Shaping a minibinder against a head-tail adaptor protein

A phenylalanine, set just ahead of a tryptophan in a strand, marks this site on the head-tail adaptor protein from Thermomonosporaceae. A 75-residue minibinder meets it with two helices. All structures and binding outcomes here come from computation, and none has been measured.

Target sequence: MLGPHTVTVRRPAGRDGWGNTVAGAAETPVPGCFWQPVSTDEQLNAADTVTVVARVFMPPAADVKATDRIRFEGRDYAIEGRPELHHTPAGPHHYEVNLKEIEG

Starting binder: MSREESLLEFLRALRRELERVARLPRAEARREFEEVIGDYELAQSIARDFRDSPRVRREMRRAARIVRRIRRKIR

In silico complex, binder last:
């Protein structure tokens, strides 16, 4: 069941070492997510070059990669680090995905 | 959306799901509860930051009451 939010996973086109497209770009809506802005305290503690502004908890079946963008409420975010799969005794429970502002 | 509103939306969805599980026959409720308890534990973890929010406290109490009811049923 996880949560009531839908995010869109935006996957960039796949490219070879020459810049040629080898897989088309894709956009996939992912229901069942839980979107959570990051607290002011957490943002202040990350006073270096990277600031996580939100975290999204996604169902374990979600197809999400570190190179994807996440769209929510009309805004796009980059993923910080890698999506991390969390377990409970019942098995895989959710991905935890840290999000940052897109630069430039 | 704010951190508090985001959590409240999650808690309301969680409460609806807990209410559904509470109405299931015992064997089904046991299976479904194994999945939903993880959602409840995530909510508890985040709610620690909102101890001063009456709305969050109320939703947490409502969810906790249903969880206790389900546990008694599936014992």
């Amino acid at each position: 069941m996880l949560g009531p939010h839908t995010v869109t996973v935006r996957r960039p086109a796949g490219r070879d070492g020459w810049g040629n497209t080898v897989a088309g770009a894709a956009e996939t809506p992912v229901p069942g997510c839980f979107w959570q802005p990051v607290s002011t305290d957490e943002q202040l503690n990350a006073a270096d070059t990277v600031t996580v502004v939100a975290r999204v908890f996604m169902p374990p079946a979600a197809d999400v990669k570190a190179t994807d963008r996440i769209r929510f409420e009309g805004r796009d975010y980059a993923i910080e680090g890698r999506p991390e799969l969390h377990h409970t005794p019942a098995g895989p429970h959710h991905y935890e995905v840290n999000l940052k502002e897109i630069e430039g | 959306m704010s951190r508090e509103e985001s959590l409240l939306e999650f808690l309301r969805a969680l409460r609806r799901e807990l209410e559904r599980v509470a109405r299931l026959p015992r064997a089904e409720a046991r299976r479904e509860f194994e999945e939903v308890i993880g959602d409840y534990e995530l909510a508890q973890s985040i709610a620690r930051d909102f101890r001063d929010s009456p709305r969050v406290r109320r939703e947490m109490r409502r969810a906790a009451r249903i969880v206790r009811r389900i546990r008694r049923k599936i014992r």

The binder's first helix lies along the target's N-terminal residues and F34 to S39, while the second faces target L2, F34, F57 and H93. Every substitution is in the binder, and each variant is made from, and compared with, the best design so far.

Is L to E at position 7, with D to L at position 39, deleterious to binding? Prediction: yes, severely. No reliable pose emerges. Binder L7 only grazes target F34 and Q36, whereas binder D39 hydrogen bonds to target H93 and the L2 backbone. Leucine's side chain cannot make such bonds, but either substitution could be responsible.

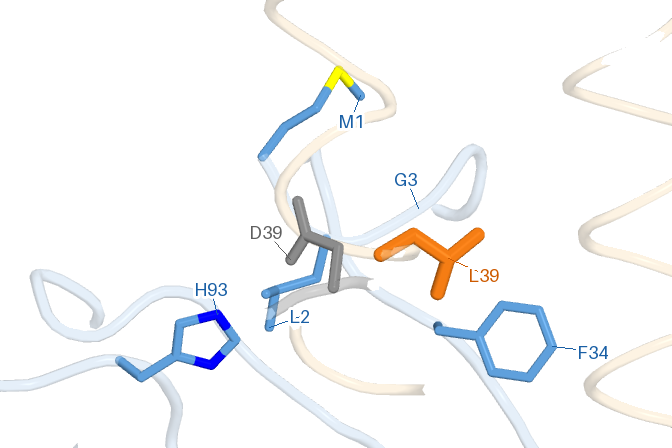
D to L at position 39 near target M1, L2 and H93, with the old side chain gray, the new one orange and target residues blue. Each close-up shows one of several predicted models, with close polar atoms joined by dashes; the description keeps to bonds found in a majority of the models.

What is the net effect of D to I at position 39? Prediction: essentially none, so the starting design stays. Isoleucine gives up aspartate's side-chain hydrogen bonds but packs against target L2 and keeps the main-chain bond to target H93. Binder L42 also gains contact with target H94. Packing may offset the lost polar contacts.

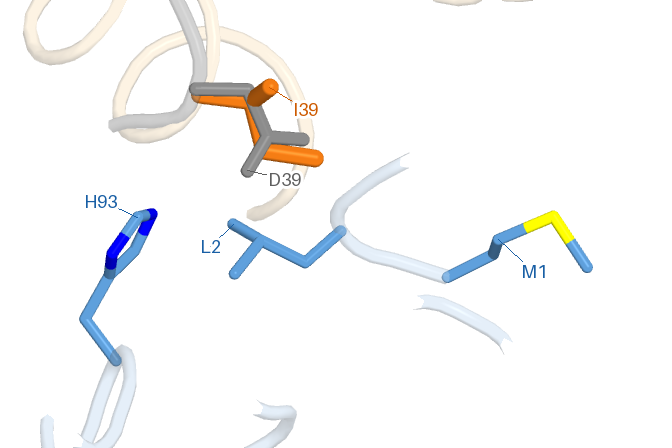
D to I at position 39, with target M1, L2 and H93.

Which direction does binding move with E to R at position 9? Prediction: steeply downward. Binder E9, in the first helix, hydrogen bonds to target H5, and with arginine the complex has no dependable pose. This histidine probably suits a carboxylate partner better than a long, positive side chain.

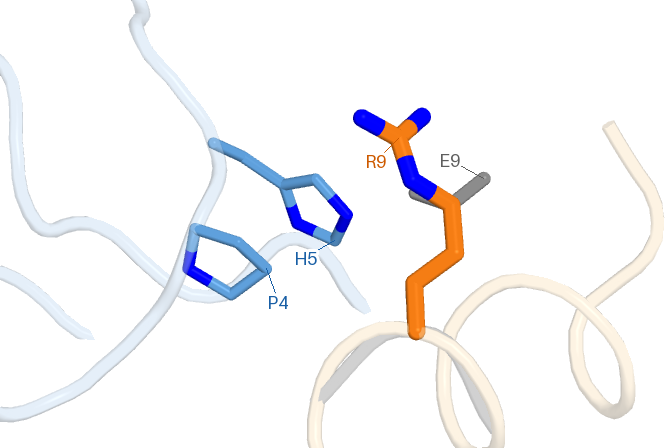
E to R at position 9, overlaid on the earlier pose beside target P4 and H5.

Is combining E to P at position 9, L to M at position 14, E to D at position 17 and G to D at position 38 deleterious? Prediction: yes, strongly. The binder cannot be placed with confidence. Proline removes the bond to target H5 and tends to break helices, making it a suspect. However, binder E17 against target M1 and binder G38 near target H93 change too.

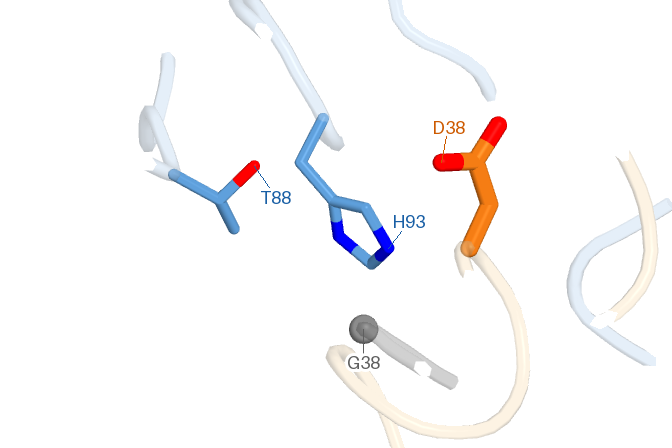
G to D at position 38, with target T88 and H93.

What is the net effect of S to T at position 2, R to K at position 3, E to G at position 35 and L to F at position 42? Prediction: no real change, and none is kept. Binder F42 extends leucine's packing on target F34 and F57 to L2, H93 and H94. Binder K3 loses arginine's hydrogen bonds to target Q36 and P37, and pairs with target E42 while nearing the like charge of target R55. Gains and losses may cancel.

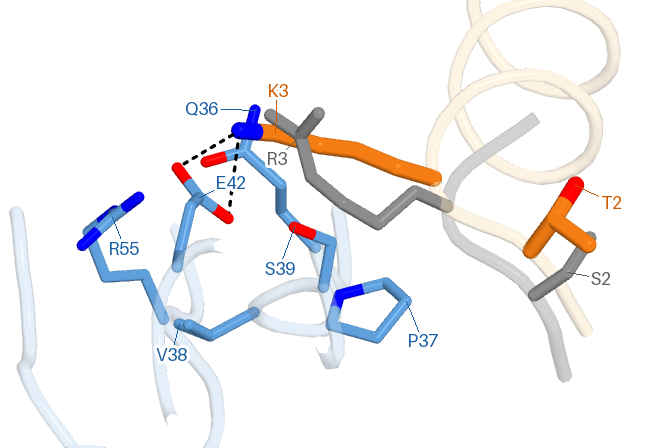
R to K at position 3 and S to T at position 2, with target Q36, P37, E42 and R55.

Which direction does binding move with S to R at position 45? Prediction: upward, making this the best design so far. Serine, in the second helix, has no lasting contact with the target. Arginine reaches target E96 and forms a salt bridge, the likely source of the gain.

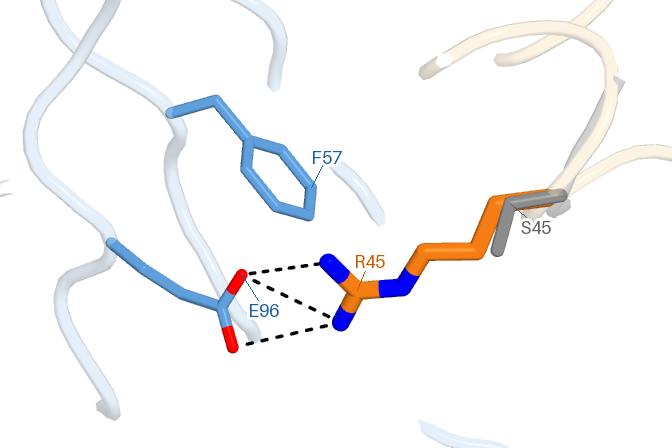
S to R at position 45, with target F57 and E96.

Is S to Q at position 6, with E to D at position 17, deleterious? Prediction: yes, by a wide margin. Binder S6 hydrogen bonds to the backbone of target W35. The longer glutamine instead bonds to target H5 and rests on P4 and F34. The pose shifts, binder M1 loses contacts with target H5, F72 and E73, and binder D17 falls short of target M1. Crowding at position 6 is plausible, though not isolated.

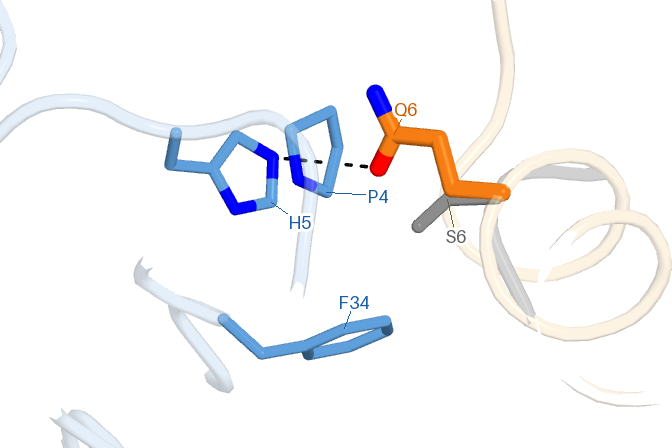
S to Q at position 6 near target P4, H5 and F34, with the old binder overlaid on the new pose.

What is the net effect of L to N at position 42? Prediction: a net loss in binding. Leucine packs against target F34 and F57, while asparagine retains only F57, and contacts along the binder's first helix rearrange. This aromatic patch appears to prefer a hydrophobic side chain to a small amide.

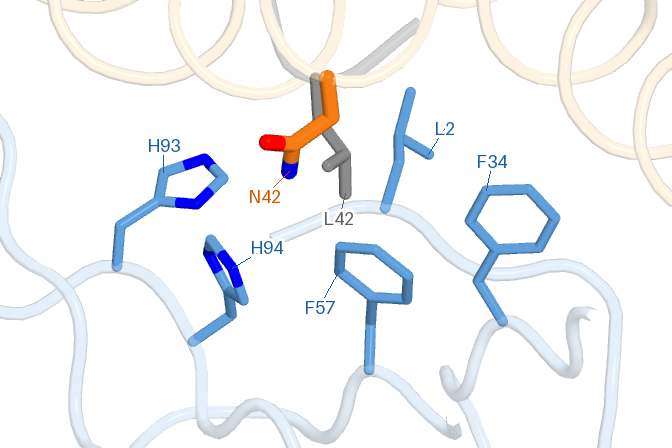
L to N at position 42, with target L2, F34, F57 and H94.

Which direction does binding move with S to E at position 6 and A to T at position 13? Prediction: far downward. Like glutamine, binder E6 trades the target W35 backbone for H5, and again the pose shifts and binder M1 loses its hold. Binder T13 also loses alanine's packing on target P4. The repeated pattern suggests that position 6 needs a short side chain, although neither variant changes it alone.

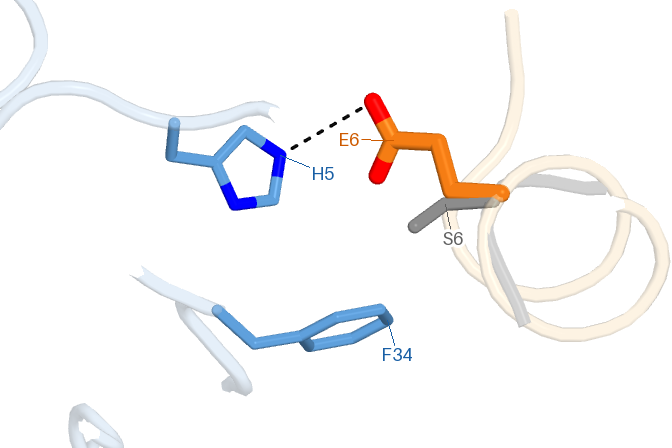
S to E at position 6 near target H5 and F34, with the old binder overlaid on the new pose.

Is D to V at position 39, with R to S at position 45, deleterious? Prediction: yes. Valine behaves much as isoleucine did, packing on target L2 and keeping the main-chain bond to target H93. Serine removes the salt bridge to target E96. Since it undoes an improvement seen on its own, it probably accounts for at least part of the loss.

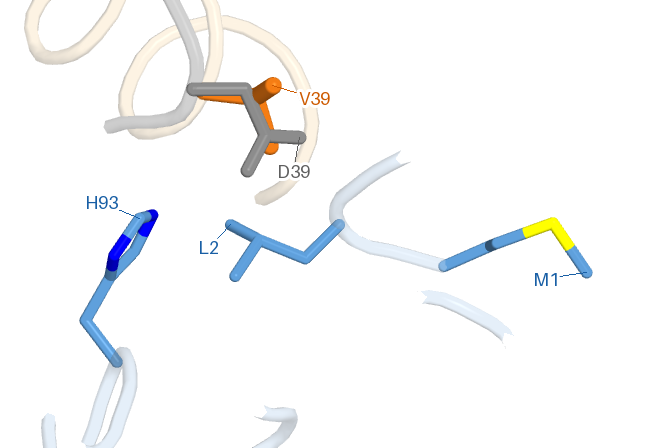
D to V at position 39, with target M1, L2 and H93.

What is the net effect of E to H at position 35 and F to M at position 50? Prediction: a net gain, and both are carried forward. Binder H35, in the second helix, brushes target A90 as well as H93. Binder M50, in a loop, skims target Q36 just as phenylalanine did. Such faint contacts do not explain the improvement.

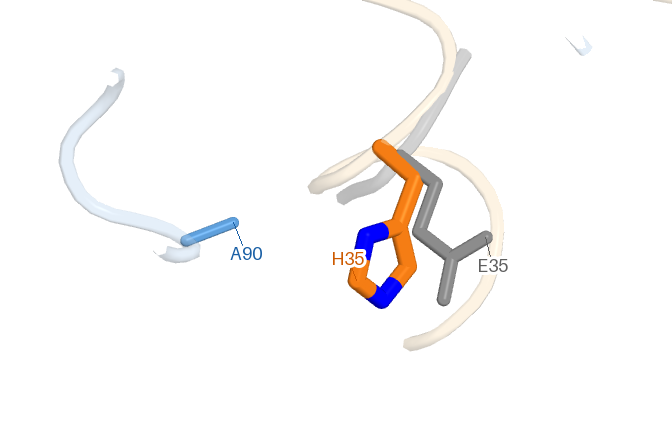
E to H at position 35, with target A90.

Which direction does binding move with R to N at position 3, L to A at position 14, G to L at position 38 and D to N at position 39? Prediction: sharply downward. No credible pose remains. The substitutions shorten binder R3, which lies along target Q36 to S39, trim binder L14 beside target M1, and add bulk and remove a charge near target H93. Their effects cannot be separated.

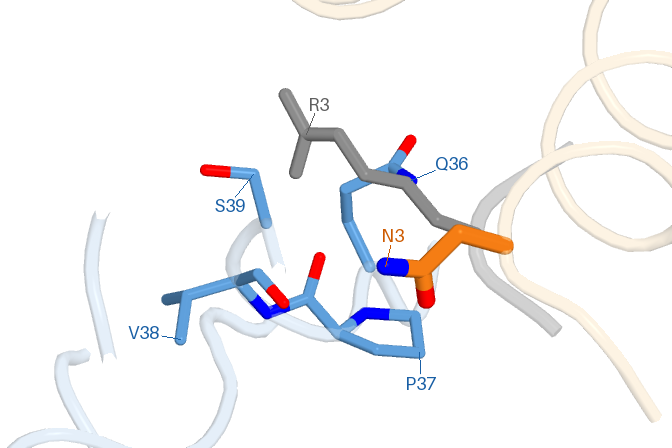
R to N at position 3, overlaid on the earlier pose beside target Q36, P37, V38 and S39.

Is the combination of A to H at position 13, H to Y at position 35, D to T at position 39 and I to T at position 46 deleterious? Prediction: no, it is advantageous, and becomes the best design so far. Binder H13 adds a hydrogen bond to the target M1 backbone and covers G3 as well as P4. Binder Y35 turns a glancing contact into packing on target P60 and H93, with hydrogen bonds to H93. Binder T39 packs on target L2 and still bonds to H93, while binder T46 keeps isoleucine's contact with target F34 and F57. Pairing packing with hydrogen bonding may be what helps, but no single substitution can take the credit.

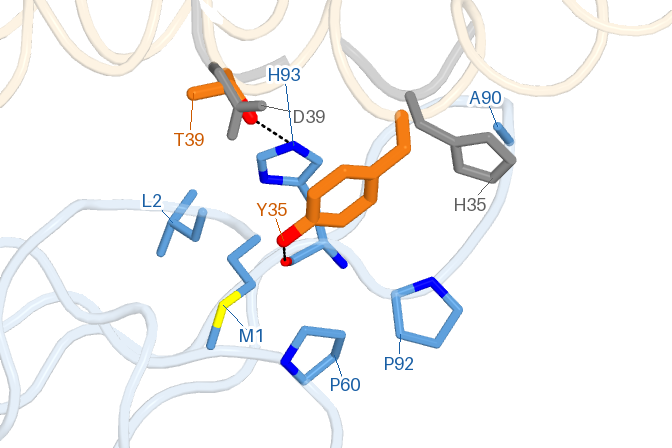
D to T at position 39 and H to Y at position 35, with target L2, P60 and H93.

What is the net effect of M to Y at position 1? Prediction: little or none, so methionine stays. Both residues, at the binder's N-terminus, pack against target F72 and E73. Tyrosine adds contact with target W35 and a hydrogen bond to H5 but loses the main-chain bond to E73, apparently an even exchange.

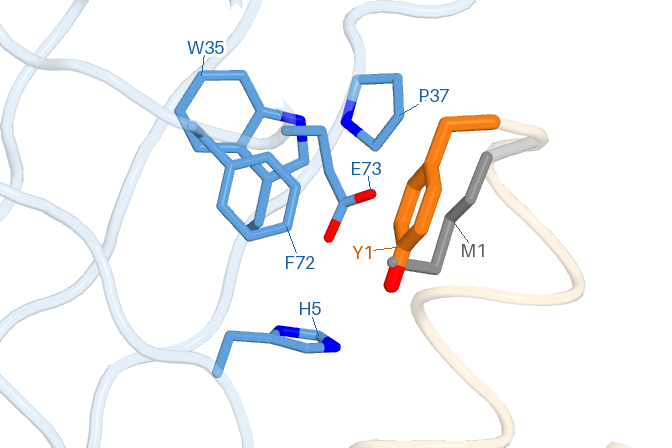
M to Y at position 1, with target H5, W35, F72 and E73.

Which direction does binding move with S to T at position 2, F to M at position 10, Y to W at position 35 and L to N at position 42? Prediction: a long way down. The pose becomes uncertain. Asparagine at 42 was already unfavorable alone. Here the binder also loses the F10 ring against target G3, P4 and F34, and carries a bulkier ring beside target P60 and H93, either of which could deepen the loss.

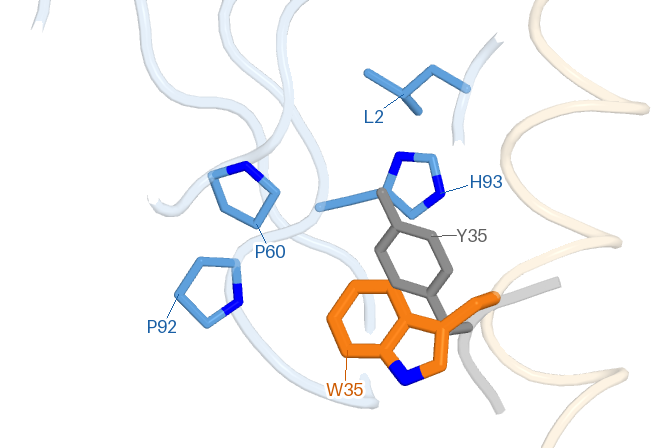
Y to W at position 35, with target L2, P60, P92 and H93.

Is R to A at position 3, with D to R at position 49, M to N at position 50 and D to Q at position 52, deleterious? Prediction: no, it is about neutral, and is not adopted. Binder A3 loses target P37 but still touches S39 and makes a main-chain bond to Q36. In the binder's loop, R49 takes over the salt bridge to target E96 from R45, though it sits near the positive target R55. Binder N50 and Q52 make little or no contact. Arginine thus seems dispensable at position 3 in this setting.

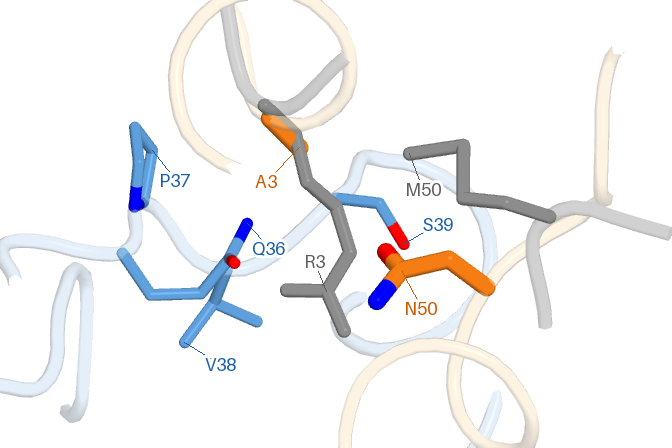
R to A at position 3 and M to N at position 50, with target Q36, P37 and S39.

What is the net effect of E to T at position 9 and F to R at position 10? Prediction: a large net loss. No trustworthy pose is found. Threonine may be too short to reach target H5, and arginine puts a charge where phenylalanine covered the largely nonpolar target G3, P4 and F34. Either could suffice.

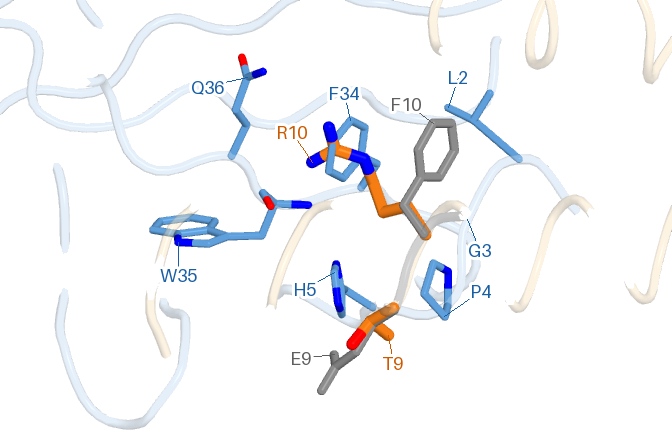
F to R at position 10 and E to T at position 9, overlaid on the earlier pose beside target G3, P4, H5 and F34.

The best design overall differs from the start in carrying H13, Y35, T39, R45, T46 and M50. It is predicted to bind far better, and its modelled interface is confident.

Final binder: MSREESLLEFLRHLRRELERVARLPRAEARREFEYVIGTYELAQRTARDMRDSPRVRREMRRAARIVRRIRRKIR

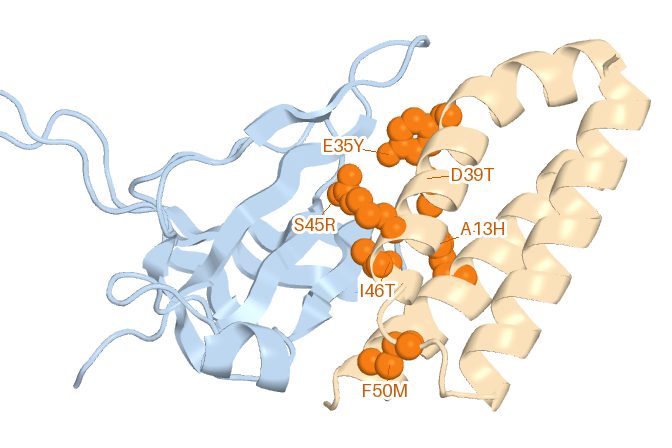
The final complex, with the target pale blue, the binder pale orange and side chains that differ from the start as orange spheres.

On the binder's first helix, the predictions favor a small serine at 6 for the target W35 backbone, glutamate at 9 for target H5, and phenylalanine at 10 over target G3, P4 and F34. On the second, they favor a hydrophobic residue at 42 by target F57 and arginine at 45 for target E96. Binder H13 by the target's N-terminus, Y35 and T39 by target H93, and T46 by target F34 are favored as a group. Binder positions 1, 3 and 39 allow some variety. The predictions argue against arginine at 9 and asparagine at 42 and, less certainly because other substitutions came with them, against long side chains at 6 and replacing the ring at 10.